The binder covered a patch of urea amidohydrolase from the Brucella/Ochrobactrum group, formed by a helical stretch and neighbouring loops and strands. The surface was largely nonpolar, interspersed with polar and charged side chains. All structures and changes in binding came from computation, not measurement.

Target sequence: MEVLMHLTGYGENFIRSDRSTRLFRGNQLLAAGSEDNYITVDLSEAGCYDAAVYLRFLFGAGISLNTLRGTSSQNWIPILNFRAGEQWNGYSALPFGKAIGFYDVQAGHIFHAAISLGDVHIRGVHGGKLGQNWQDRINLTRVLPYSSRNPDGSFNYDRRKIYVYISKL

Starting minibinder sequence: MVELSKFSKQVLRQARYYAKKGNDDALIILYNFVKNEVKENPDSEDDQELKAEMTKIMKKAGLEDTVKRLN

Predicted complex (target, then binder):
């Protein structure tokens, strides 16, 4: 109820388009090779979860238009269901176009989501070193170096312990 | 050999644009997208031909070693 995904007219046109057009737009946004392909063109005030979910939708995730338009940013967390997904080991390639969730062990909840560019790179918004501005291509192994990894698979990040998840959605 | 779809032609136009601008990062992301399309649609001759054409663009742009590492 609080904050819904803020689609621009551009974003509205893409979510109503066919599969091929949506896939092409998703690819343009992840490549981000010009300002016309920044997430703010499609989503005027995107939260990190909104941006990740919008890309998942464009890449064919099973999200209805009503759910996409009617779900507040915080309610995306249970839908993305990161804890049911694969935990990233710190060095394997991330699957292209999947949502990447960051879980704070002490707080007991997800605090940020981003989208995979393949290999070890991500894009996101409002996540600090884990993706602040869409145009920034983040090398996740530089933010979470293997030396910061604990035996249980978590990483030491910003004086806290985190898990990194790859959403099934 | 099947003529490329409108979608695949658009992807290649974008790739040629990035190659002209020397934007290697955007080229690599497009290549990874095409790899994913082949993985998700292994029977698609269009996707396989798209990957072959993308590979040619990558090699011409000086990214041949990158192509080898990504495959």
């Amino acid at each position: 109820m609080e904050v819904l995904m803020h689609l621009t007219g551009y974003g509205e046109n893409f979510i109503r388009s066919d599969r091929s057009t949506r896939l092409f737009r998703g690819n343009q946004l992840l490549a981000a090779g010009s300002e016309d392909n920044y997430i703010t063109v499609d989503l005027s005030e995107a939260g990190c979860y909104d941006a990740a979910v919008y890309l998942r939708f464009l890449f064919g995730a099973g999200i209805s238009l009503n759910t996409l338009r009617g779900t507040s940013s915080q309610n995306w967390i249970p839908i993305l269901n990161f804890r049911a997904g694969e935990q990233w080991n710190g060095y394997s390639a991330l699957p292209f176009g999947k949502a990447i969730g960051f879980y704070d062990v002490q707080a007991g909840h997800i605090f940020h989501a981003a989208i995979s560019l393949g290999d070890v790179h991500i894009r996101g918004v409002h996540g600090g070193k884990l993706g602040q501005n869409w145009q920034d291509r983040i090398n996740l192994t530089r933010v979470l170096p293997y030396s910061s990894r604990n035996p249980d698979g978590s990483f030491n990040y910003d004086r806290r312990k985190i898990y990194v998840y790859i959403s099934k959605l | 050999m099947v003529e490329l779809s409108k979608f695949s032609k658009q992807v290649l136009r974008q790739a040629r644009y990035y190659a002209k601008k020397g934007n290697d990062d955007a080229l690599i992301i497009l290549y990874n997208f095409v790899k994913n399309e082949v993985k998700e649609n292994p029977d698609s001759e269009d996707d396989q031909e798209l990957k072959a054409e993308m590979t040619k663009i990558m090699k011409k742009a000086g990214l041949e070693d990158t192509v080898k590492r990504l495959n």

Helix 1 of the starting binder lay over target S20, L23 and F24, reaching A31 and G33. Helix 2 met target N27, L30, A31, F59, F96, L117 and R137. Each design was made from, and compared with, the best one so far, called the reference. All edits were in the binder.

## Design 1: Y18F and F33W

Together, Y18F and F33W were predicted to be neutral for binding. The pose shifted: position 18, in helix 1, moved from target A31 and G33 to F24, N27 and Q28. In helix 2, W33 kept target F59 and F96 but exchanged N27 for L23. Gains and losses elsewhere may have balanced out, and the reference was unchanged.

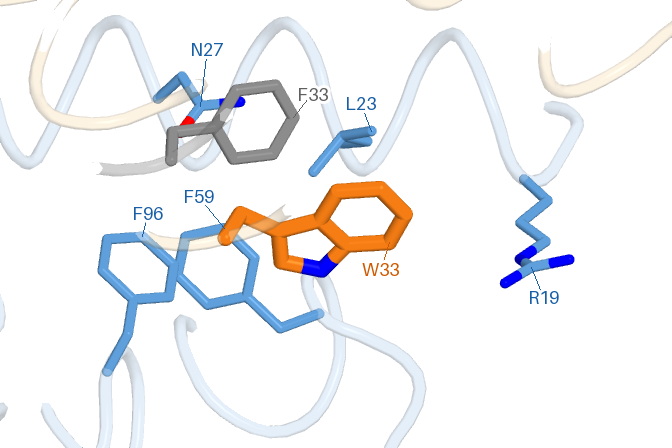
F33W beside target L23, N27, F59 and F96, with the old side chain in gray, the new one in orange and target residues in blue. Each close-up shows one of several predicted models, with close polar atoms joined by dashes; the discussion ignores those that don't recur across predictions.

## Design 2: E37R

After E37R, the modelled interface was plausibly less stable. E37, in helix 2, had only grazed target L23, and the variant could not be placed reliably. Repulsion from nearby target R19 was a possible cause. The edit was dropped.

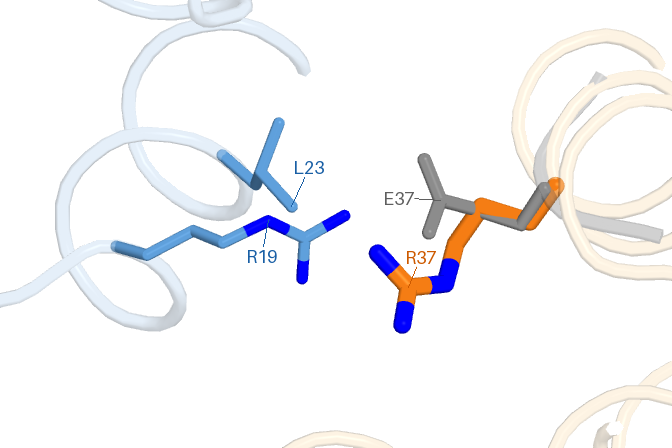
E37R laid onto the earlier pose, near target R19 and L23.

## Design 3: Q10R and E37W

The sequence containing Q10R and E37W was predicted to bind more tightly. R10, in helix 1, rested on target F24 as the glutamine had, while W37 lay against target R19 and L23. Neither edit could be credited alone, and both entered the reference.

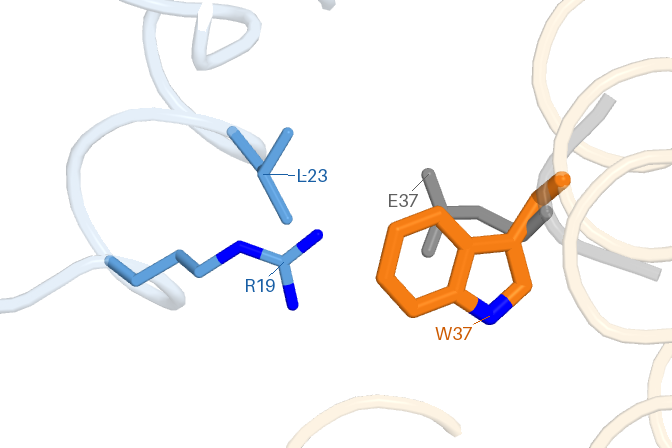
E37W with target R19 and L23.

## Design 4: L30T

Modelled with the target, the L30T variant was seemingly a much stronger binder. The leucine, in helix 2, had made only glancing contact with target N27, whereas threonine hydrogen-bonded to it. Binder A26 also settled against target A31. A small hydroxyl-bearing residue probably suited the asparagine's amide and allowed a closer fit. The edit was kept.

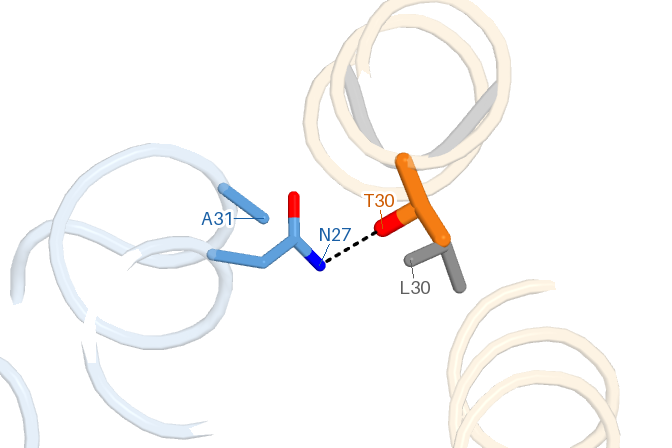
L30T with target N27 and A31.

## Design 5: A26S

A26S was computed to be favorable for binding. Serine preserved the alanine's packing between helix 2 and target A31 and added a hydrogen bond to that residue's backbone, likely satisfying a polar group with little extra bulk. Binder V11 also gained contact with target F24. This design became the reference.

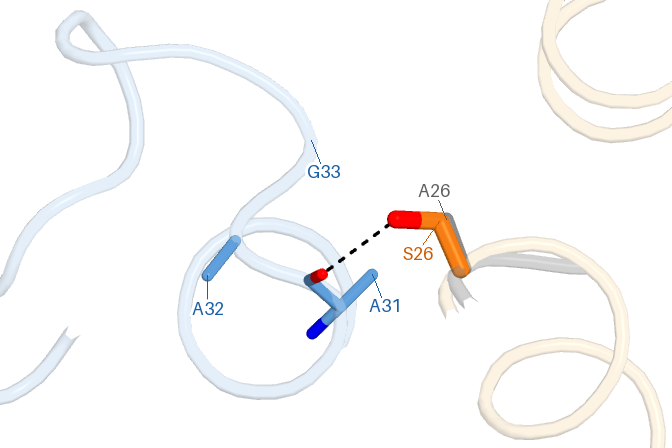
A26S with target A31, A32 and G33.

## Design 6: N36Q

With N36Q, the predicted interface was plausibly as stable as before. Both amides lay against target F96 from helix 2, so the extra length offered no new partner. The hydrogen bond from binder T30 to target N27 disappeared without an evident net cost. The edit was not kept.

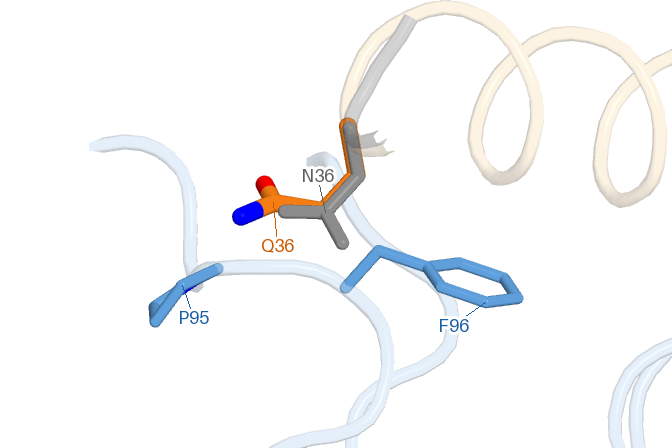
N36Q with target P95 and F96.

## Design 7: D25S

The sequence carrying D25S was expected to bind far more loosely. D25, in helix 2, had formed a salt bridge with target R137. Serine still touched the arginine but could not pair with its charge, which probably accounted for the loss. The reference retained D25.

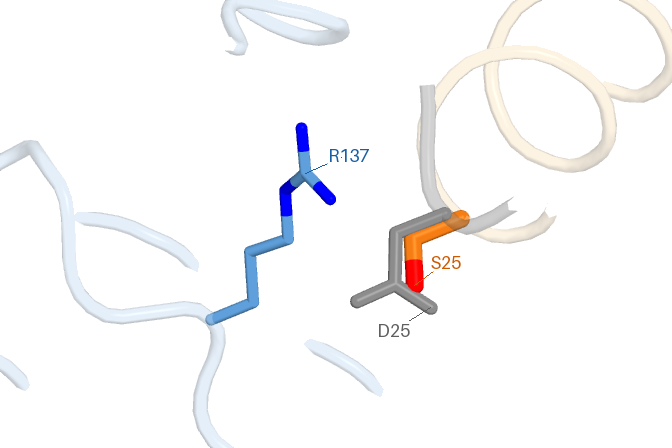
D25S with target R137.

## Design 8: Q14D and F33W

In the modelled complex, the variant with Q14D and F33W appeared to be a much weaker binder. D14, in helix 1, stayed on target F24 and added a hydrogen bond to Q28, but W33 lacked the phenylalanine's contact with target L23. Binder T30 lost its bond to target N27, and binder L70 left target D119. The edits' effects could not be separated, particularly as F33W had been tolerated alongside Y18F in design 1. Both were discarded.

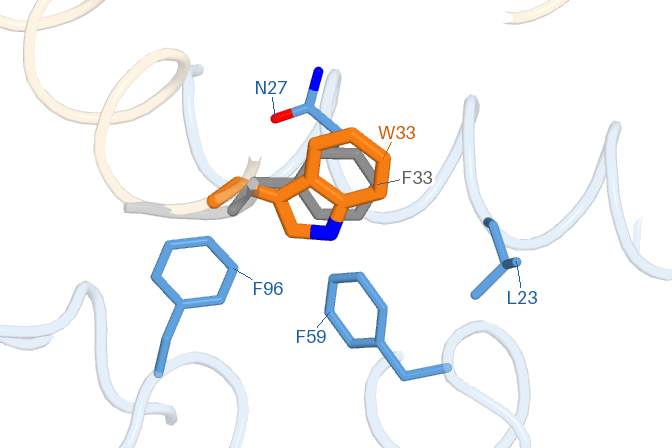
F33W with target L23, N27, F59 and F96.

## Design 9: F33L and W37R

The combination of F33L and W37R was predicted to be strongly unfavorable for binding. L33 reached target N27 and F96 but no longer L23 or F59. R37 gave up the tryptophan's packing on target R19 and only brushed L23. The bond from binder T30 to target N27 was also lost. Poorer filling of a nonpolar site, charge repulsion or both could have been responsible, and neither edit was kept.

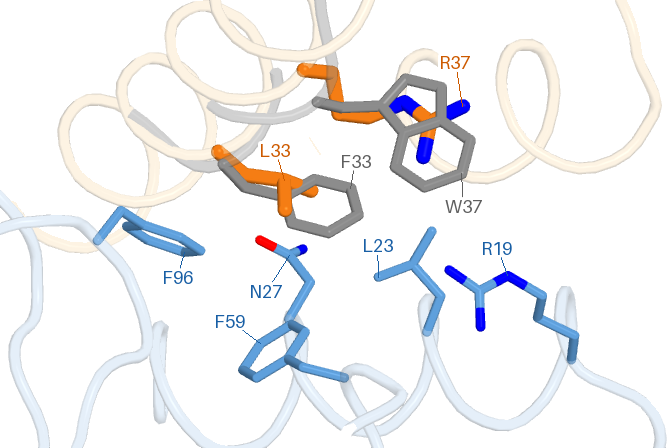
F33L and W37R with target R19, L23, N27, F59 and F96.

## Design 10: Q14I and I29Y

Following Q14I and I29Y, the computed interface was plausibly far less stable. Q14 had rested on target F24, and I29, in helix 2, on target L30, A31 and L117. No dependable pose emerged for the variant. Tyrosine may have been too bulky for that site, although Q14I could equally have contributed. The reference stood.

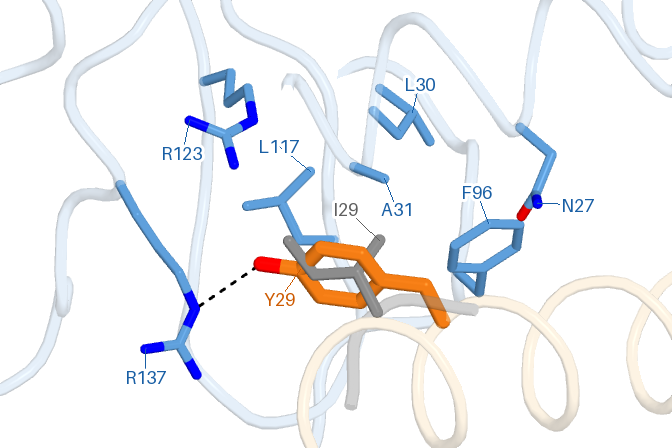
I29Y among target N27, L30, A31, F96, L117, R123 and R137.

## Design 11: N32Y

The sequence containing N32Y was predicted to bind more loosely. N32, in helix 2, had touched target F96 and hydrogen-bonded to the backbone of L117. Tyrosine kept F96 and extended to G118 and D119, bonding to the D119 backbone instead. Binder R69 lost its salt bridge to target D119, and binder L70 its packing there, suggesting that the ring displaced more than it contributed. The edit was dropped.

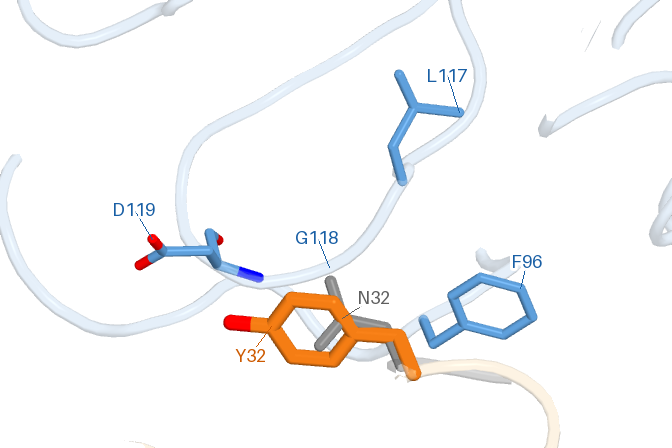
N32Y with target F96, L117, G118 and D119.

## Design 12: W37Q

Modelled in the complex, the W37Q variant was seemingly a stronger binder. Glutamine abandoned the tryptophan's packing on target R19 and L23 and only skimmed the latter. The contacts did not explain the gain, but it indicated that a large ring was unnecessary here. This design became the reference.

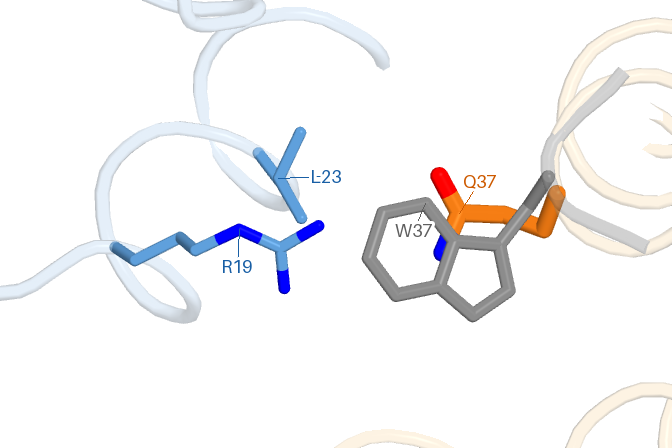
W37Q with target R19 and L23.

## Design 13: T30L

T30L was computed to be strongly unfavorable for binding. The restored leucine lost the hydrogen bond to target N27 and made only slight contact with N27 and A31. Binder F7, Q14 and Y18 each lost a packing contact, although Q14 gained a bond to target N27 and binder I29 reached R137. Since losing threonine's bond had been tolerated in design 6, leucine's bulk probably mattered too. T30 was retained.

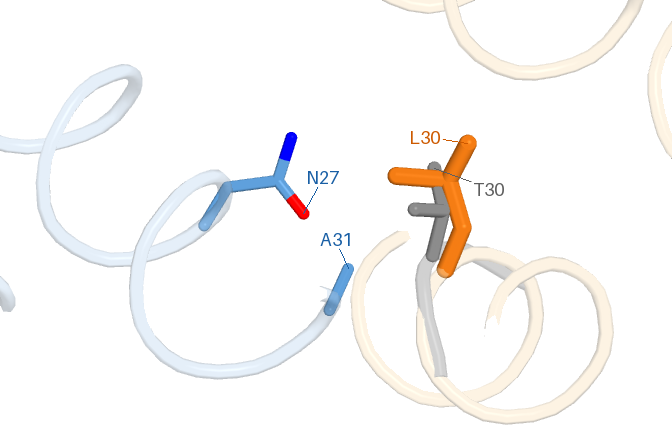
T30L with target N27 and A31.

## Design 14: L70V

After L70V, the modelled interface was plausibly about as stable as before. L70, in helix 4, had leaned on target D119, whereas the shorter valine made no lasting target contact. A nonpolar side chain against a carboxylate probably contributed little. The edit was not adopted.

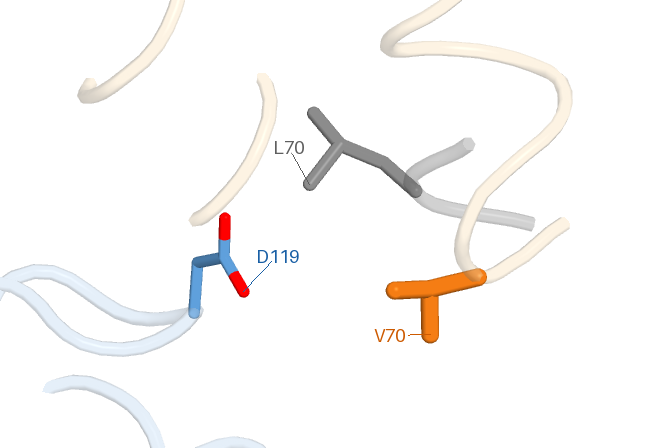
L70V with target D119.

## Design 15: L70A

The sequence with L70A was predicted to bind with essentially unchanged tightness. Alanine likewise lost the contact with target D119, suggesting that side-chain size mattered little here. The reference stayed the same.

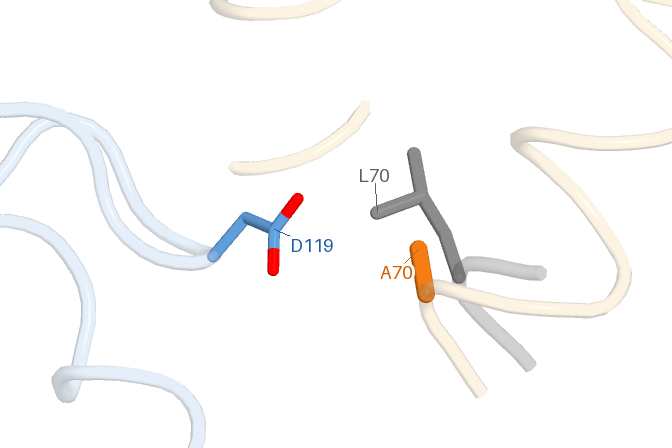
L70A with target D119.

## Design 16: L70K

The modelled L70K variant seemed no different as a binder. Despite its positive charge, lysine formed no salt bridge with target D119 or any other persistent target contact. Binder N71 newly touched target A93, without apparent net benefit. The edit was not kept.

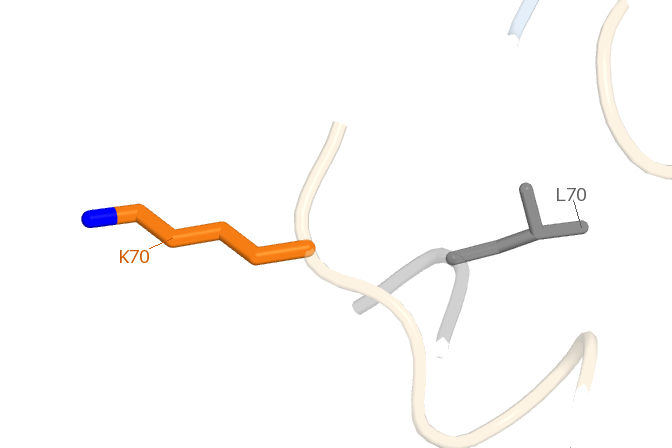
L70K, with the old binder laid onto the new pose and no target residue near enough to be drawn.

## The resulting binder and its target

Design 12 was the best overall, carrying Q10R, A26S, L30T and E37Q relative to the start. It was predicted to bind far better than the starting binder, with a confidently modelled interface.

Final sequence: MVELSKFSKRVLRQARYYAKKGNDDSLIITYNFVKNQVKENPDSEDDQELKAEMTKIMKKAGLEDTVKRLN

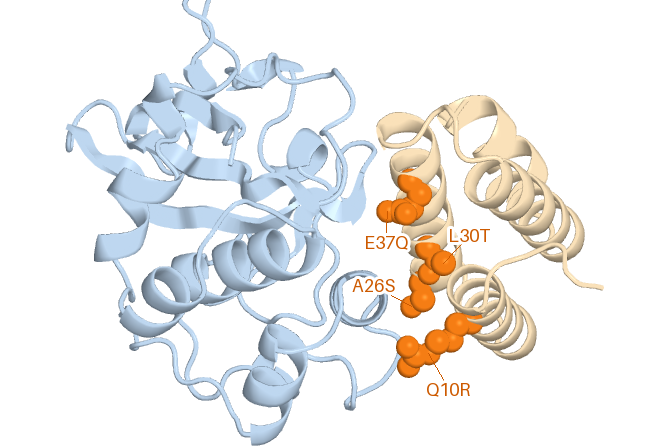
The whole final complex, with the target in pale blue, the binder in pale orange and side chains that differ from the start as orange spheres.

The predictions favored a nonpolar core supported by compact polar side chains. Binder F7, R10, V11 and Q14 clustered on target F24, binder I29 covered target L30, A31 and L117, and binder F33 spanned target L23, N27, F59 and F96. None of these positions was tested alone, but designs with leucine at 33 or tyrosine at 29 fared badly.

The clearest preferences were in helix 2: aspartate at 25 for target R137, serine at 26 for the target A31 backbone, threonine at 30 for target N27, and asparagine at 32 for the target L117 backbone. Position 37 did best with neutral glutamine, position 36 accepted either amide, and position 70 tolerated every substitution tried. The predictions argued against removing the charge at 25, placing leucine at 30 or tyrosine at 32, and putting arginine at 37 near target R19.